# Reshaping a minibinder against glutathione peroxidase

The target, a glutathione peroxidase from Pseudomonadota, or possibly one domain of it: MVKYLIYLFLFLSSFASASCSDLLDNEVKVLNQKEYKNLCEYSGKTILVVNTASKCGFTYQYEQLEELYRKYVSEGFVVLGFPSRNFLYQEFDEESQVEEFCKSQFDVTFPLFSITNVTAANTHPFFEKLFKETKERPRWNFHKYLISSNGQVKSFSHKTDPNNQTIVEAIEESIGL

The starting minibinder, 76 residues long: MKNYSEELKKALEKIKEKAEEQGDEETAEKLSEIIEEAEDSEEIRNLIEEKFQGSPQFDKLGDLTIEYNEELEEEQ

Folding the sequences together gives this model.
């Protein structure tokens, strides 16, 4: 009896992890919290990943990102923001300041994660995987990766606004609109 | 006296040196103007966008910044 329970338990544990891609199987810390999330929770969604910075001239893109999120969230779309100091320290040192800025200035409601390295040797594994998929690294704040619901990844530079037709069309294609 | 962080000042000077070493005179000149004109860290950030936005040198600035960050990680 005990031997059968052990085998059943091990089998169930293995089966639970089979539904998430390697790209999404990453632990990330929630901004200004002790909580970690595995990005597998977003499996099957259309995901726009953005490295952000609060003190950057591209911060107008926060408003456009929030508009996209609110427009498409009910259709299986999410924006994941990763604040970074990698491009000339254009982000606050303290995560509480990042959180306050995004909320008070742009009313951001999409998920934000901890301050993250998105380039150089200490790049977070999630961003290394995004680079591996696209052969494109973030070259400034507000670089974007679109992970389609089928797992295909597209890359958009900081110069492409979130509301650009190419991004919007790619989102709509992925969510089936 | 200028009032910006030692981190940011060091980064700008090193990135400018890298541009010069690579013969990228336009990127180096834009960085020299920023270093000369800016009074504080906020102004540096605004001037980066003003001088680089819409230019082919912005991608190069990104690449040089990445190279600088890699050197920092090696030096620890």
């Amino acid at each position: 009896m005990v031997k059968y329970l052990i085998y059943l338990f091990l089998f169930l544990s293995s089966f639970a992890s089979a539904s998430c891609s390697d790209l999404l199987d990453n632990e990330v810390k929630v901004l200004n919290q002790k909580e970690y999330k595995n990005l597998c929770e977003y499996s099957g969604k259309t995901i726009l990943v953005v490295n952000t910075a609060s003190k950057c001239g591209f911060t107008y893109q926060y408003e456009q990102l929030e508009e996209l999120y609110r427009k498409y969230v009910s259709e299986g779309f999410v924006v994941l923001g990763f604040p970074s100091r990698n491009f000339l320290y254009q982000e606050f040192d303290e995560e509480s300041q990042v959180e306050e800025f995004c909320k008070s200035q742009f009313d951001v409601t999409f998920p934000l994660f901890s301050i993250t390295n998105v380039t150089a040797a200490n790049t977070h594994p999630f961003f290394e995987k995004l680079f591996k998929e696209t052969k494109e690294r973030p070259r400034w704040n507000f670089h974007k990766y679109l992970i389609s619901s089928n797992g295909q990844v597209k890359s958009f530079s900081h110069k492409t606004d979130p509301n650009n037709q190419t991004i919007v069309e790619a989102i709509e294609e992925s969510i089936g609109l | 006296m200028k009032n910006y962080s030692e981190e940011l000042k060091k980064a700008l000077e090193k990135i400018k040196e890298k541009a010069e070493e690579q013969g990228d005179e336009e990127t180096a000149e834009k960085l020299s103007e920023i270093i000369e004109e800016a009074e504080d860290s906020e102004e540096i950030r605004n001037l980066i966008e003003e001088k680089f936005q819409g230019s082919p040198q912005f991608d190069k600035l990104g690449d040089l910044t990445i190279e600088y960050n890699e050197e920092l990680e090696e030096e620890q």

The site consists mostly of target loops. Binder helix 1 lies against the target's Arg85, Leu88 and Tyr89, and helix 3 meets its Lys55, Gly57 and Gln90. Helix 4 runs from the target's Phe58, Trp140 and Arg139, past Phe87, to the loop around Ala120.

All structures and outcomes here are computed predictions, not experimental results. Each candidate carries one or more mutations and is compared with the template, the best design up to that point.

## Around the target's Leu88 and Ala120 loops

The first candidate has serine in place of Ala11, in helix 1. Against the template, it is predicted to lose on binding. Either residue only grazes target Leu88 and Tyr89, so the contacts offer no explanation, though serine's weaker preference for helices may matter.

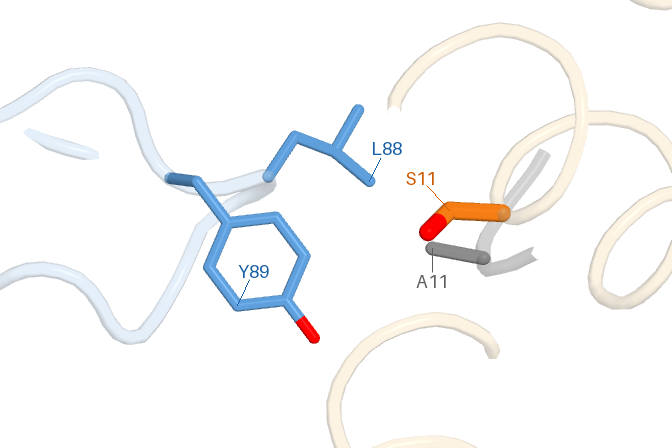
Serine (orange) in place of binder Ala11 (gray), with target Leu88 and Tyr89 (blue). The close-ups each come from a single predicted structure, whose polar contacts are dashed; only those that persist from model to model count as bonds in the text.

With glutamate in place of Thr65 and alanine in place of Glu73, both in helix 4, predicted binding falls sharply. In the template, Thr65 rests on target Phe87 and Leu88, and Glu73 on the target's Ala120 loop. The candidate cannot be placed reliably on the target. A charge beside hydrophobic residues is a plausible cause, but this pair cannot separate the mutations.

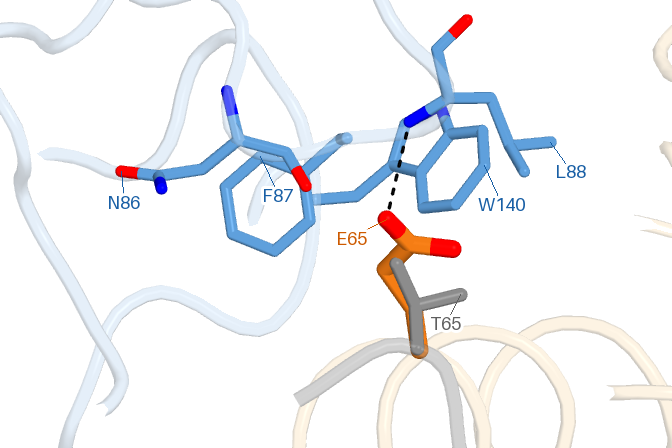
Glutamate in place of binder Thr65, with target Asn86, Phe87, Leu88 and Trp140.

According to the prediction, glutamine in place of Met1 with alanine in place of Glu73 makes the binder better at holding the target. Position 1 has no lasting target contact, and Ala73 gives up hydrogen bonds to the backbone of target Ala121 and Asn122. Elsewhere, binder Leu12 reaches target Leu88, Asn69 bonds to target Thr119, and Arg45 loses a close approach to the like charge of target Lys55. Both mutations enter the template, and suspicion for the previous loss falls on Glu65.

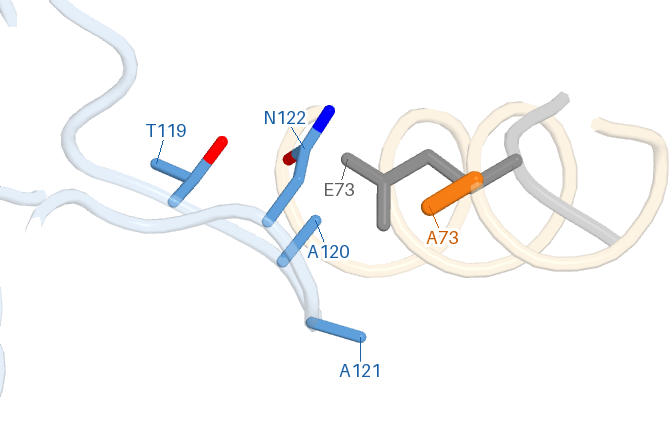
Alanine in place of binder Glu73, with target Thr119, Ala120, Ala121 and Asn122.

I'd call leucine in place of Asp24 a predicted loser for binding. Neither residue in this binder loop keeps any contact with the target, so the interface does not account for the result.

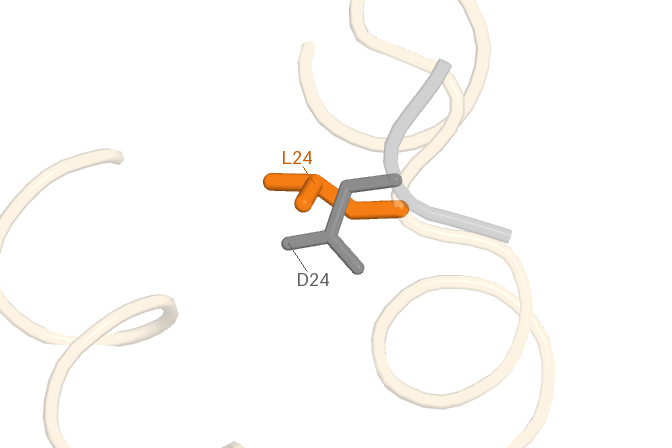
Leucine in place of binder Asp24, with no target residue near enough to draw.

Set against the template, leucine in place of Glu70 lowers predicted binding. This helix 4 position still touches target Ala120, but leucine's side chain cannot hydrogen-bond to the backbone of target Ala121 as glutamate does. Binder Asn69 also loses its bond to target Thr119. This edge of the site seems to prefer a polar partner.

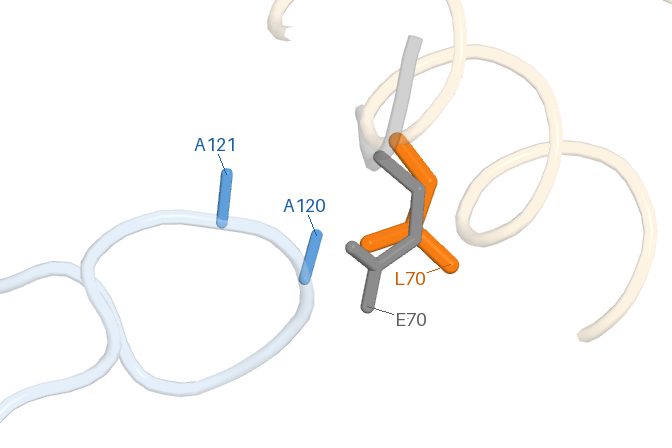
Leucine in place of binder Glu70, with target Ala120 and Ala121.

## Between the target's Lys55, Leu88 and Trp140

With leucine in place of the binder's Phe58, predicted binding is essentially unaltered. Both side chains lie against the target's own Phe58 and Trp140, suggesting that this helix 4 position can do without a ring. Binder Gln53 gains contacts with target Gly57 and Phe58, while others lapse elsewhere. The template keeps phenylalanine.

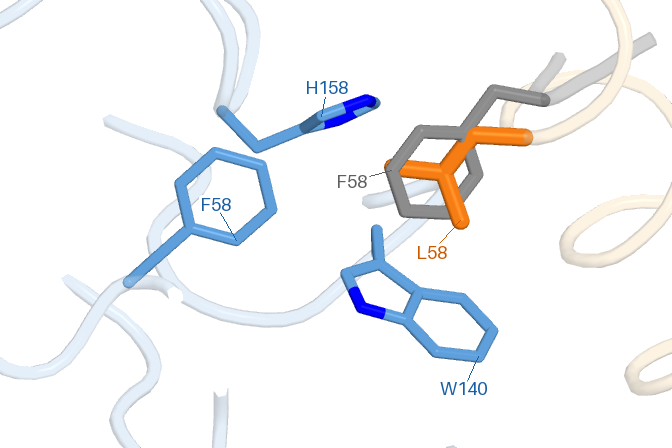
Leucine in place of binder Phe58, with target Phe58, Trp140 and His158.

Histidine in place of Arg45, in helix 3, is predicted to improve the binder's hold. Arginine lies along target Lys55, Cys56 and Gly57, whereas histidine touches Lys55 and hydrogen-bonds to target Gln90. Binder Ile48 now reaches target Leu88, and Gln53 bonds to the backbone of target Gly57. A compact, mostly neutral side chain may suit the neighboring lysine better than another positive charge. His45 joins the template.

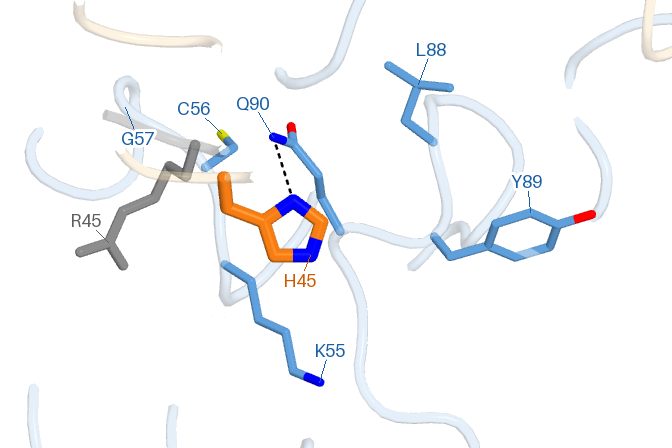
Histidine in place of binder Arg45, with target Lys55, Cys56, Gly57 and Gln90.

I'd expect phenylalanine in place of Leu8 with tyrosine in place of Ile48 to be a heavy loser for binding. Position 8 still meets target Leu88 and Tyr89, and position 48 still meets Leu88. However, binder Leu61 and Ile66 leave target Leu88 and Phe87, respectively, and binder Gln53 loses its hydrogen bond. One or both rings may be too bulky to let the rest settle.

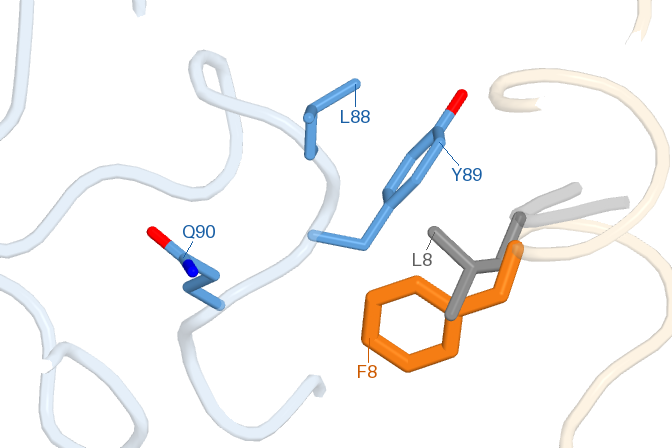
Phenylalanine in place of binder Leu8, with target Leu88, Tyr89 and Gln90.

Against the template, glycine in place of Ala11 with asparagine in place of Leu61 is expected to lose by a wide margin. No dependable bound arrangement emerges. The template's Ala11 hardly reaches the target, but Leu61 fits against target Leu88 and Trp140. Asparagine is a poor match for those hydrophobic partners, and glycine can loosen a helix, so either could be responsible.

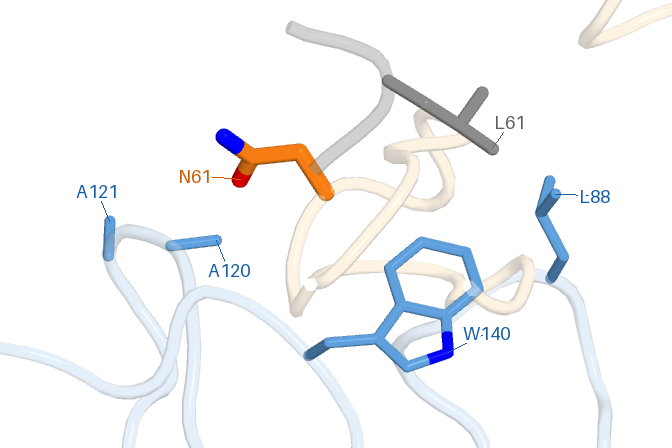
Asparagine in place of binder Leu61, overlaid on the template's pose, with target Leu88, Ala120, Ala121 and Trp140.

With asparagine in place of Gln53, modelled binding is reduced. From its binder loop, glutamine touches target Gly57 and Phe58 and hydrogen-bonds to the Gly57 backbone. Asparagine carries the same amide on a chain one carbon shorter and merely brushes target Phe58, so reach appears to matter.

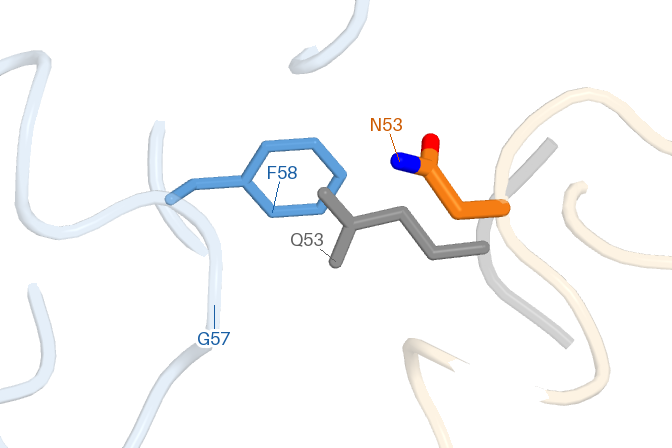
Asparagine in place of binder Gln53, with target Gly57 and Phe58.

## Where helices 1 and 4 meet the target

According to the prediction, phenylalanine in place of Glu7 with arginine in place of Glu70 weakens the binder's hold. Phe7 stays against target Tyr89 but forfeits the salt bridge to target Arg85. Arg70 loses the bond to target Ala121 and brings a positive charge near target Arg137. Both mutations look electrostatically unfavorable, though their shares are unknown.

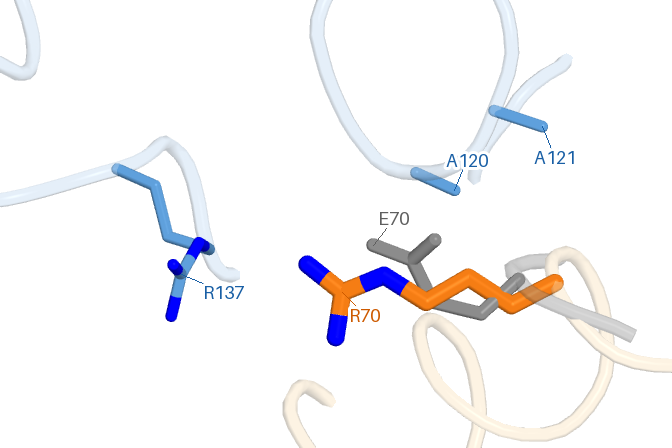
Arginine in place of binder Glu70, with target Ala120, Ala121 and Arg137.

I'd call leucine in place of Ala11 with serine in place of Glu70 a major loss for predicted binding. Leu11 makes fuller contact with target Leu88 and Tyr89 than alanine does, yet binder Glu7 slips off Tyr89 and Gln53 leaves target Gly57. Ser70 scarcely reaches target Ala120 and Ala121. Added contact at one position need not improve the whole interface.

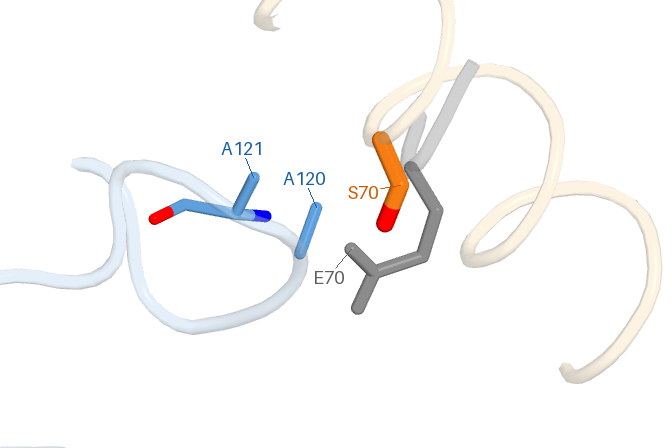
Serine in place of binder Glu70, with target Ala120 and Ala121.

The next candidate has tyrosine in place of Leu8, threonine in place of Gln53 and valine in place of Ile66. Its predicted binding falls far below the template's. Tyr8 adds hydrogen bonds to the backbone of target Leu88 and Tyr89, but Thr53 loses target Gly57, and Val66 keeps target Thr119 while dropping Phe87 and Arg139. The shortened side chains may cost more than tyrosine returns, or its bulk may itself do harm.

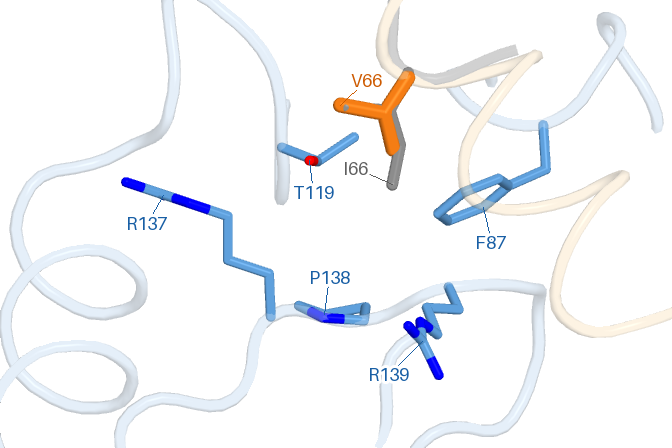
Valine in place of binder Ile66, with target Phe87, Thr119 and Arg139.

## The target's aromatic patch and neighboring loops

With methionine in place of the binder's Phe58, predicted binding drops steeply. Phenylalanine touches target Phe58, Trp140 and His158, while methionine retains only Trp140. Since leucine ties on an earlier template, the likely problem is shape: a flexible, unbranched chain may fill this patch poorly.

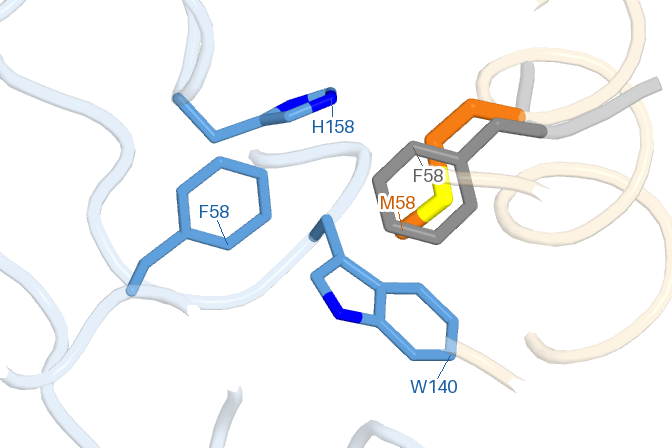
Methionine in place of binder Phe58, with target Phe58, Trp140 and His158.

Isoleucine in place of Lys30, asparagine in place of Glu49 and leucine in place of binder Phe58 are together predicted to strengthen the hold on the target. Where Glu49 simply rests on target Gly57, Asn49 also touches target Cys56 and hydrogen-bonds to target Gln90 and the backbone of Lys55 and Gly57. Leu58 keeps phenylalanine's partners, and position 30, in helix 2, stays outside the interface. Binder His45 shifts its hydrogen bond to the backbone of target Tyr89, and Asp59 gains one to target His158. Asn49 is a tempting explanation, but no candidate isolates it. All three mutations enter the template.

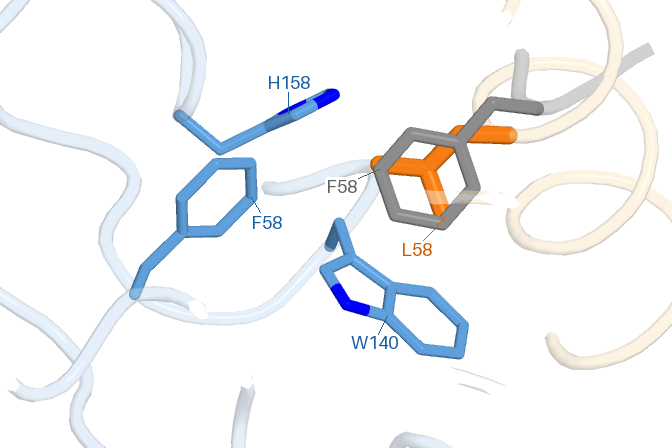
Leucine in place of binder Phe58, with target Phe58, Trp140 and His158.

I'd expect leucine in place of Glu7, serine in place of Ile48 and methionine in place of Leu61 to lose badly on binding together. In the template, these positions supply the salt bridge to target Arg85 and hydrophobic contact with target Leu88 and Trp140. The candidate's placement is too uncertain to say which interactions survive.

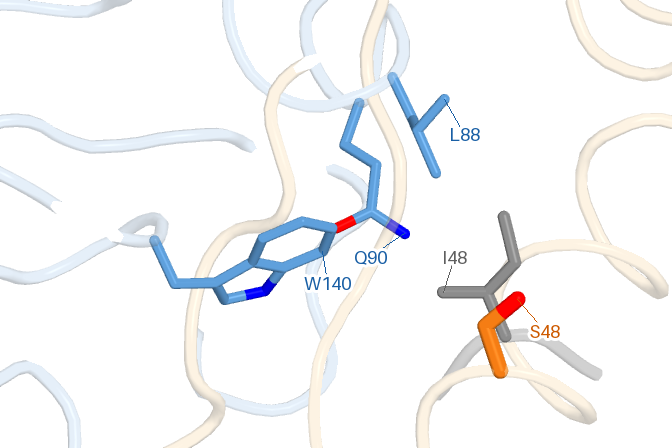
Serine in place of binder Ile48, overlaid on the template's pose, with target Leu88, Gln90 and Trp140.

Against the template, tyrosine in place of Ile66 is predicted to tie on binding. Isoleucine touches target Phe87 and Thr119, whereas tyrosine reaches target Ala120 and Arg137, apparently an even exchange. The template keeps Ile66.

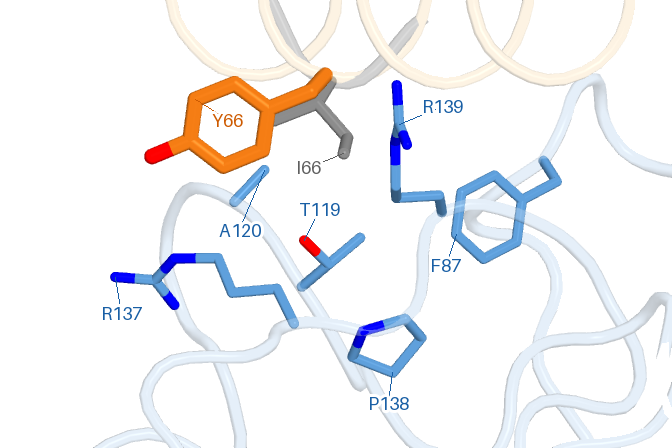
Tyrosine in place of binder Ile66, with target Phe87, Thr119, Ala120 and Arg137.

With glutamate in place of His45, methionine in place of Gln53 and alanine in place of Leu58, computed binding is greatly reduced. Glu45 forms a salt bridge with target Lys55 but abandons target Tyr89 and Gln90. Met53 touches target Phe58 and Trp140 without bonding to Gly57, and Ala58 makes no lasting target contact. The new charge pair seems unable to offset these losses.

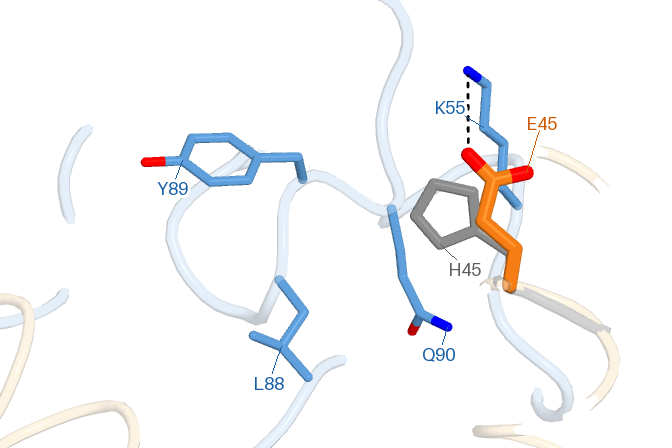
Glutamate in place of binder His45, with target Lys55, Leu88, Tyr89 and Gln90.

## The whole interface

The best design carries Gln1, Ile30, His45, Asn49, Leu58 and Ala73, and is predicted to bind far better than the starting minibinder, with a confidently modelled interface.

Its sequence: QKNYSEELKKALEKIKEKAEEQGDEETAEILSEIIEEAEDSEEIHNLINEKFQGSPQLDKLGDLTIEYNEELAEEQ

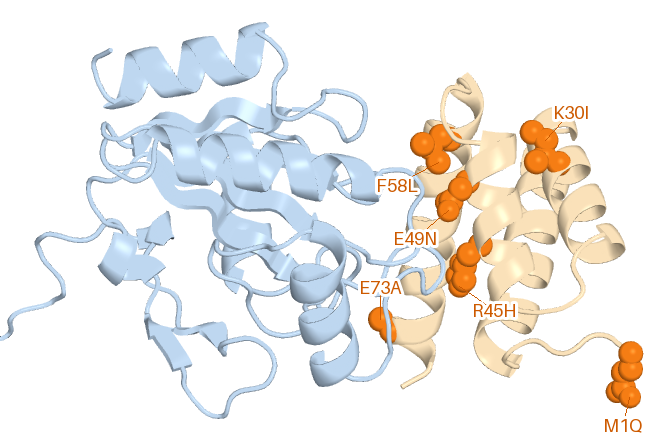
The whole final complex, with the target pale blue, the binder pale orange and the mutated side chains as orange spheres.

The predictions favor a hydrophobic center of moderate bulk: binder Leu8, Leu12, Ile48 and Leu61 around target Leu88, and leucine or phenylalanine at position 58 against target Phe58, Trp140 and His158. Binder Thr65 and Ile66 cover target Phe87, although tyrosine is tolerated at 66.

Around that center, they favor polar side chains that reach the target's backbone: neutral His45, Asn49 and Gln53 along the target's Lys55 and Gln90 loops, Asn69 at target Asn86, and Glu70 at target Ala121. Binder acids answer the target's positive charges, with Glu7 facing Arg85, Asp59 facing Arg139 and Lys159, and Asp63 facing Arg139.

Single mutations argue against serine at binder position 11, leucine at 24 or 70, the shorter amide at 53 and methionine at 58. Less certainly, since the evidence comes from combinations, the predictions disfavor aromatic rings at 8 and 48, a charge at 65, removing the acid at 7, and small or polar side chains in the hydrophobic center.